# A nanobody against a plasmid stabilization protein from Cytophagales

The surface this nanobody covers on its target, a plasmid stabilization protein from Cytophagales, is mostly helical, with a small contribution from strands. It mixes aliphatic and aromatic side chains with charged ones, most of them acidic.

Target sequence: MKIQSHGSFERDLKKLPDAVLDEIEKIYVAIEEAQSLNDLTYSVRKMEGNKKLKAFRLRLGENSDYRIGFYLEGDTVVLSRILNRKDIYKKFPPKK

Starting nanobody: EVQLVESGGGLVQAGGSLRLSCVASGITSGIPKMAWYRQPPGNERDWVATIVIGFEFYADSVKGRFTVSRDNAKNTLYLQMNSLEPEDTATYYCWDNRNKIWGQGTLVTVSS

Computed backbone of the complex, before any changes:
Amino acid sequence: MKIQSHGSFERDLKKLPDAVLDEIEKIYVAIEEAQSLNDLTYSVRKMEGNKKLKAFRLRLGENSDYRIGFYLEGDTVVLSRILNRKDIYKKFPPKK
Amino acid sequence: EVQLVESGGGLVQAGGSLRLSCVASGITSGIPKMAWYRQPPGNERDWVATIVIGFEFYADSVKGRFTVSRDNAKNTLYLQMNSLEPEDTATYYCWDNRNKIWGQGTLVTVSS
Repeated sequence: MKIQSHGSFERDLKKLPDAVLDEIEKIYVAIEEAQSLNDLTYSVRKMEGNKKLKAFRLRLGENSDYRIGFYLEGDTVVLSRILNRKDIYKKFPPKK
Repeated sequence: EVQLVESGGGLVQAGGSLRLSCVASGITSGIPKMAWYRQPPGNERDWVATIVIGFEFYADSVKGRFTVSRDNAKNTLYLQMNSLEPEDTATYYCWDNRNKIWGQGTLVTVSS
């Protein structure tokens, strides 16, 4: 799948520990190689609300406290946030 | 023991280009976050560019002129510097965020 990112995702990345960055790099490669979300071995949860823009949360590992918030637009994954569990539930998807 | 060795510095005329390399040795896995800094003569070390995974970040003073990249197979970080200006004269250092280590630096001198 194709990957794009919001500026918010890039700012979030700068703050992360190296162990978390290592896992995000694996996920990035996995997304590039995948034909669909179903090809991913990570836990992915669809978020409710916006019918036009499908929002998802990906858990970095079975016991990870970190989540990637992203949108799926056709065959393109748009990375929006990378935050711990507490913060991702507050901040992604953005509320109106 | 992780070590960083920069190379590719030298004397270049204004408007010219250089490509710096930083080879990391003694690592057991990839380094997801690395950066370039520079220290102009008599000044503090300034941030130049950072690469995090596949994402590149630049200081405003170098945007559009410099490109950071890496080759994970070679454990090498690159800095392509184009349209060099005399103000780019500095010792350039690479930084490994995981191990919190600096390389020894490579001197870039840009003459007018």

All structures and binding effects here are inferred by computation, not observed experimentally. Numbering runs sequentially along each chain and follows no antibody scheme. Each variant is made from the current lead, initially the starting nanobody, which cannot be placed on the target with confidence.

## 1. I53->F

The binder's I53, in CDR2, has no reliable contacts to begin with. Replacing it with phenylalanine gives a predicted loss, so isoleucine stays. The variant's placement is also uncertain, leaving the loss unexplained.

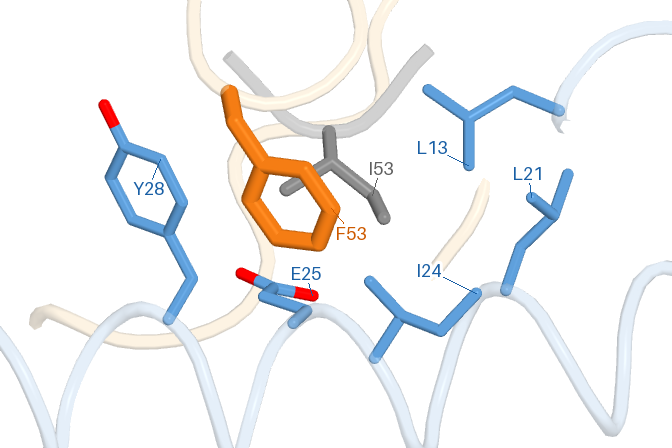
I53->F with target L13, L21, I24, E25 and Y28, showing the old side chain in gray, the new one in orange and target residues in blue. Each close-up shows one of several predicted models, with close polar atoms joined by dashes; the text follows the consensus of the predictions, so the two can differ.

## 2. V52->A

Neighbouring V52, whose partners are equally unknown, is trimmed to alanine. This variant is a poorer predicted binder and is dropped. Removing hydrophobic surface may be the cause, but there is no dependable complex to confirm it.

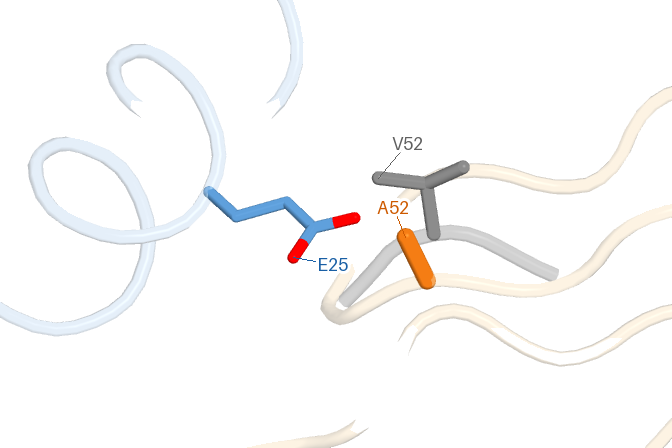
V52->A near target E25, with the old binder superimposed on the new pose.

## 3. S29->Y

In CDR1, S29 has no assignable contacts and becomes tyrosine. Predicted binding is essentially unchanged, and serine is retained. The ring finds no consistent partner on the target, which probably explains the indifference.

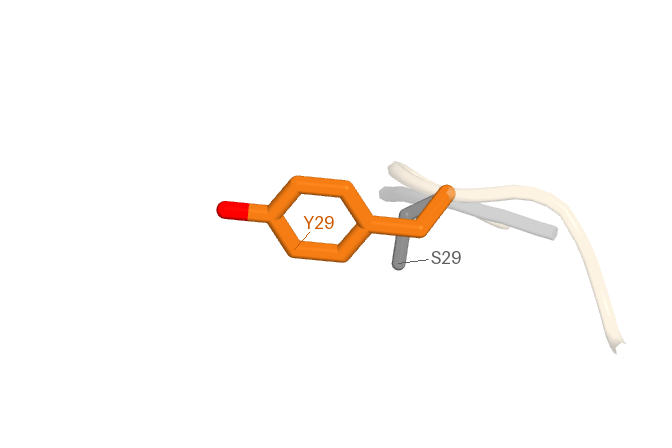
S29->Y, with no target residue near enough to draw.

## 4. F55->W

Tryptophan replaces F55 in CDR2, another residue without defined contacts. The result is a predicted gain, and this variant becomes the current lead. W55 lies against target S5, F9, E10, L13, Y28 and L79 and hydrogen-bonds to S5. The larger indole probably anchors the loop in this largely hydrophobic pocket between helices and strands, while offering an NH that phenylalanine lacks.

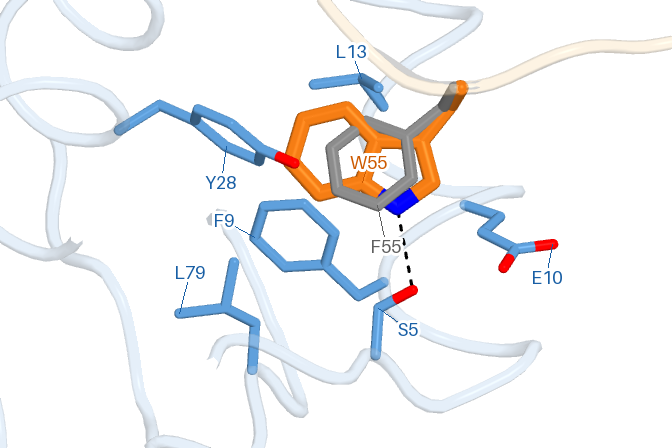
F55->W among target S5, F9, E10, L13, Y28 and L79.

## 5. R98->G

R98 in CDR3 makes a salt bridge with target D22 and a backbone hydrogen bond to D18. With glycine there, the nanobody is a poorer predicted binder, so arginine stays. Its position becomes uncertain, plausibly because the charge pair is gone and the loop is more flexible.

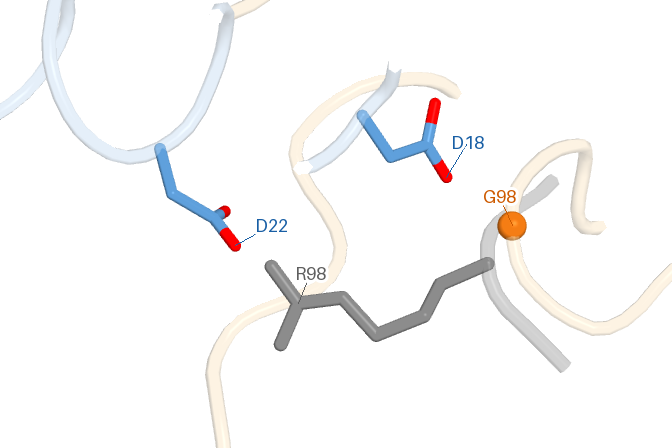
R98->G beside target D18 and D22.

## 6. R98->E

The same arginine, paired with target D18 and D22, now becomes glutamate. The predicted loss is large and the variant is discarded. No clear binding mode remains. An acid facing two aspartates should be repelled, which would explain why reversing the charge costs more than removing it.

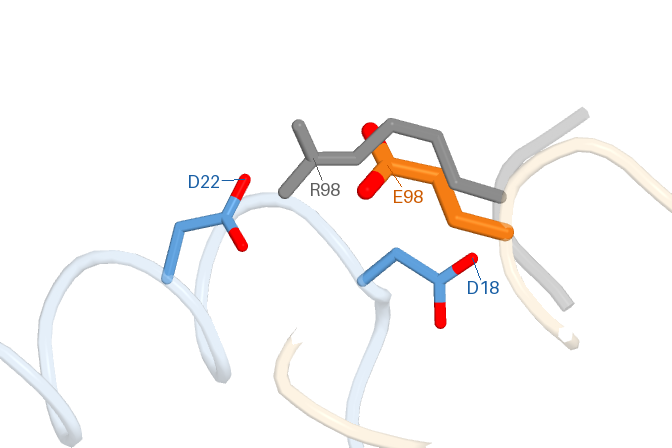
R98->E beside target D18 and D22.

## 7. N97->R

N97 in CDR3, which hydrogen-bonds to target D18, is exchanged for arginine. This is a far poorer predicted binder, and asparagine is kept. The variant has no reliable placement. Although positive charge looks suitable near D18, arginine may be too long to reproduce the short amide's geometry.

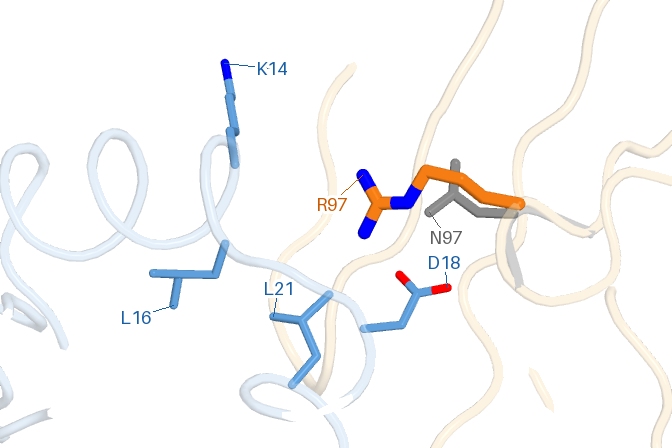
N97->R superimposed on the earlier design's pose, with target K14, L16, D18 and L21.

## 8. W55->L

Leucine takes the place of W55, which occupies the pocket around target F9, L13 and Y28 and bonds to S5. A large predicted loss follows, so tryptophan remains. The complex is no longer well defined. Hydrophobicity alone seems insufficient here, since leucine supplies neither the broad ring nor its hydrogen bond donor.

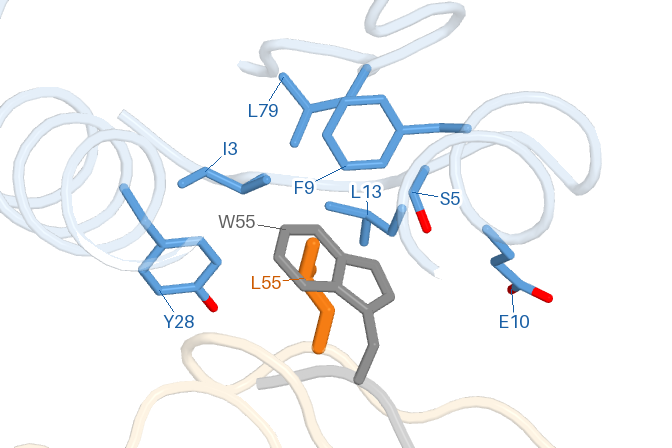
W55->L among target I3, S5, F9, E10, L13, Y28 and L79.

## 9. V52->I

V52, resting against target L13 and L21, is lengthened by one carbon. The variant is a far better predicted binder and takes over as the current lead. I52 keeps both leucine contacts and also reaches target K14. It likely fills spare room while preserving valine's beta-branched shape.

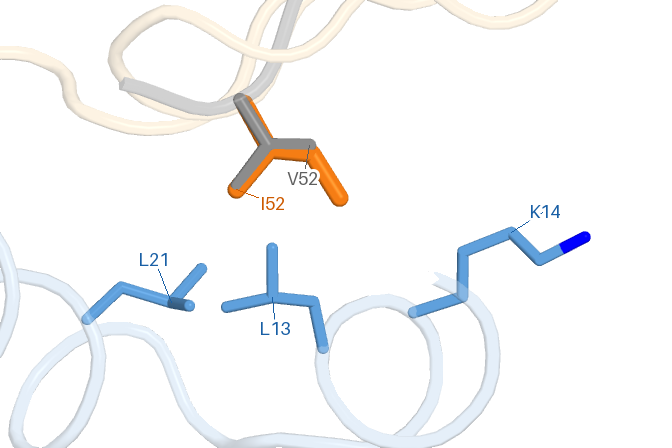
V52->I with target L13, K14 and L21.

## 10. I31->L

I31 in CDR1 makes no persistent contact with the target. Changing it to leucine brings a predicted gain, and L31 is carried forward. It has no steady partner either, but binder P32 now meets target D18, while framework R70 loses its salt bridge to target E25. A shift in the loop might be responsible, though the contacts do not settle it.

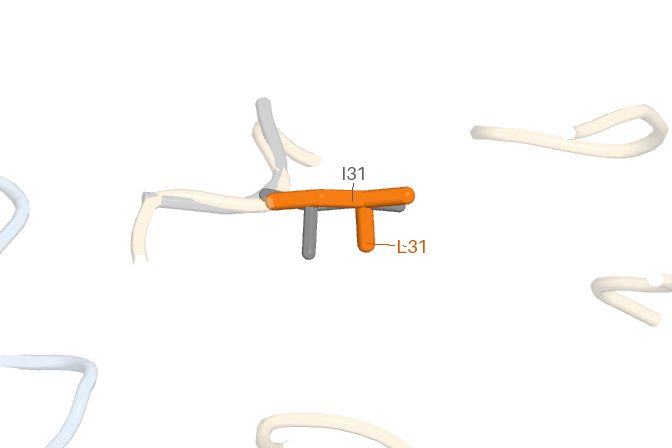
I31->L, with no target residue within drawing range.

## 11. F57->K

F57 in CDR2 lies against target E10 and K14 and is replaced by lysine. The predicted loss is large, so phenylalanine stays. The variant cannot be positioned reliably. The ring probably covers the aliphatic stems of those charged residues, whereas lysine offers less packing surface and may repel K14.

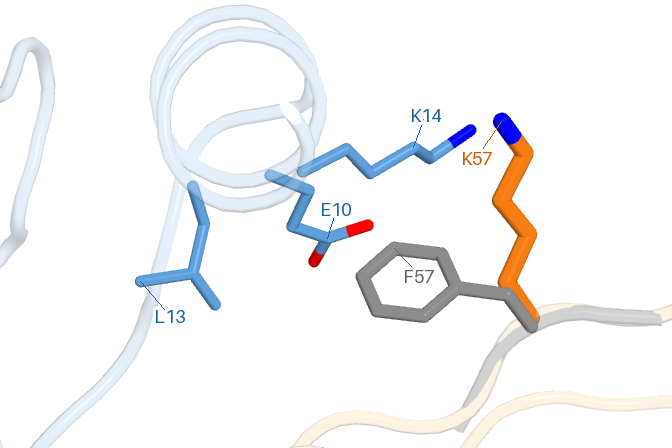
F57->K overlaid on the earlier design's pose, with target E10, L13 and K14.

## 12. I52->M

In the current lead, I52 touches target K14 and L21. Methionine here makes a far poorer predicted binder and is rejected. No trustworthy complex emerges, suggesting that a flexible, unbranched chain cannot reproduce isoleucine's compact fit.

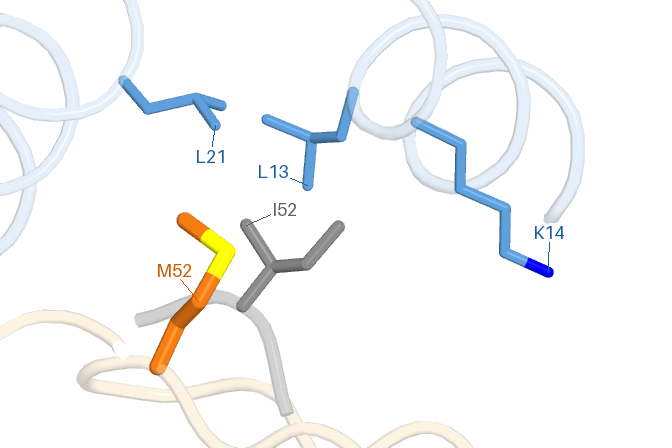
I52->M with target L13, K14 and L21.

## 13. I52->Y

Tyrosine is tried in place of the same isoleucine, against target K14 and L21. It produces a large predicted loss, leaving the current lead unchanged. The binding mode becomes uncertain, probably because the ring is too bulky for this space.

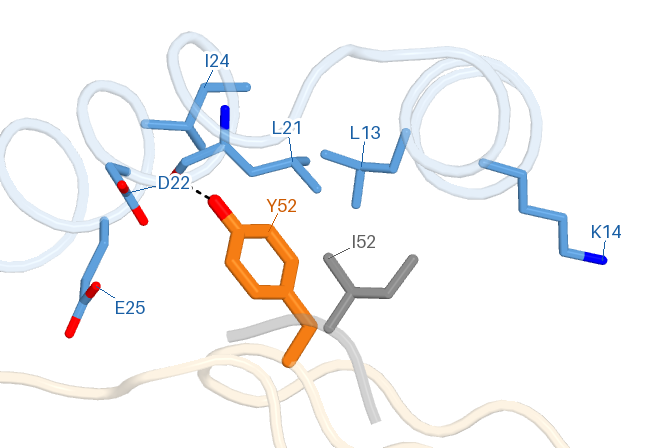
I52->Y with target L13, K14, L21, D22, I24 and E25.

## 14. I52->L

I52, still contacting target K14 and L21, becomes its isomer leucine. The variant is a far poorer predicted binder and is set aside. L52 touches target L13 and L21 but misses K14. Binder I53 gains target Y28, but binder P32 loses D18, and binder K33 loses both L21 and its hydrogen bond to the K14 backbone. Moving the branch point apparently shifts how the nanobody sits, at CDR1's expense.

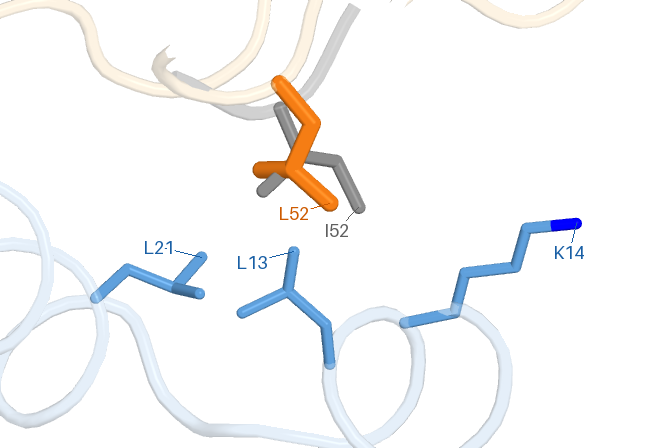
I52->L with target L13, K14 and L21.

## 15. K33->H

K33 in CDR1 hydrogen-bonds to the backbone of target K14 and leans on L21. With histidine, predicted binding is about level, and lysine is retained. H33 only grazes target D18 and L21, and binder D96 comes close to the like-charged D18. These contacts look less favorable and do not explain the tie.

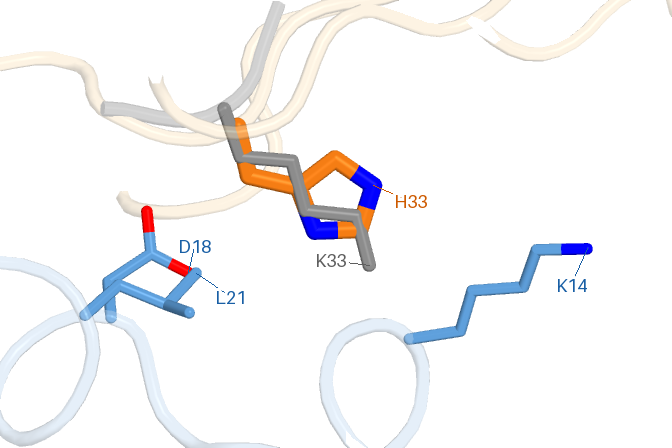
K33->H near target K14, D18 and L21.

## 16. I53->P

Proline replaces I53, which now sits against target I24 and E25. This brings a large predicted loss and is not kept. The nanobody has no dependable placement, perhaps because proline both reduces packing and constrains the CDR2 backbone next to I52.

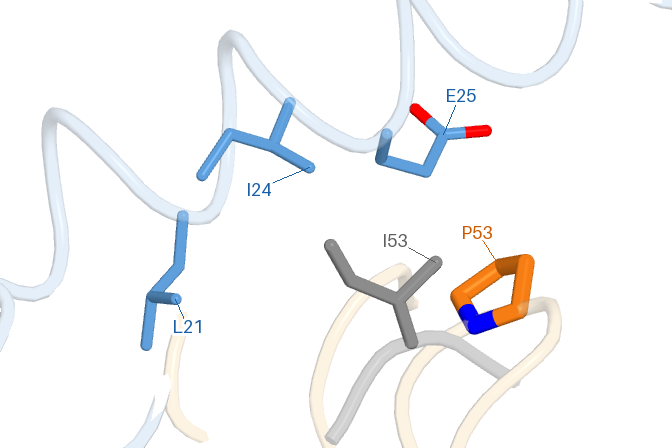
I53->P with target L21, I24 and E25.

## 17. G54->V

G54 in CDR2, without a consistent target contact, becomes valine. The variant is a better predicted binder and becomes the current lead. V54 rests against target Y28, probably extending the hydrophobic contact between binder I53 and W55 and perhaps stiffening the loop.

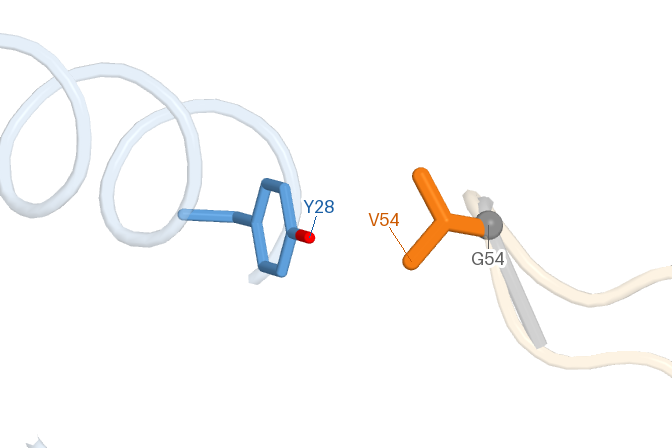
G54->V beside target Y28.

## What the predictions favor

The best design combines I31->L, V52->I, G54->V and F55->W. It is a far better predicted binder than the starting nanobody, with a confidently modelled interface.

Final sequence: EVQLVESGGGLVQAGGSLRLSCVASGITSGLPKMAWYRQPPGNERDWVATIIIVWEFYADSVKGRFTVSRDNAKNTLYLQMNSLEPEDTATYYCWDNRNKIWGQGTLVTVSS

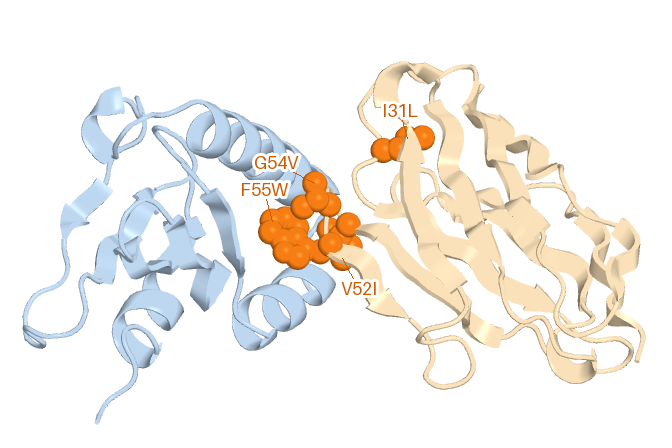
The final complex, with the target pale blue, the binder pale orange and side chains that differ from the start as orange spheres.

The predictions favor a closely fitted hydrophobic CDR2. Tryptophan at 55 occupies the pocket around target F9, L13, Y28 and L79 and hydrogen-bonds to S5. Isoleucine at 52, against target L13, K14 and L21, outperforms every alternative tried. Binder I53 covers I24 and E25, V54 meets Y28, and the ring of F57 lies on E10 and K14.

Polar contacts border this core. In CDR3, N97 offers an amide to target D18, and R98 a positive charge to D22. Framework R70 again pairs with target E25 in the final model. In CDR1, P32 touches target D18 and L21, and K33 bonds to the K14 backbone, although histidine does about as well. Leucine is preferred at 31, apparently indirectly.

The predictions argue against removing or reversing the charge at binder position 98, putting arginine at 97 or lysine at 57, and placing proline or phenylalanine at 53. They also warn against treating hydrophobic side chains as interchangeable: at both 52 and 55, even leucine brings a large predicted loss.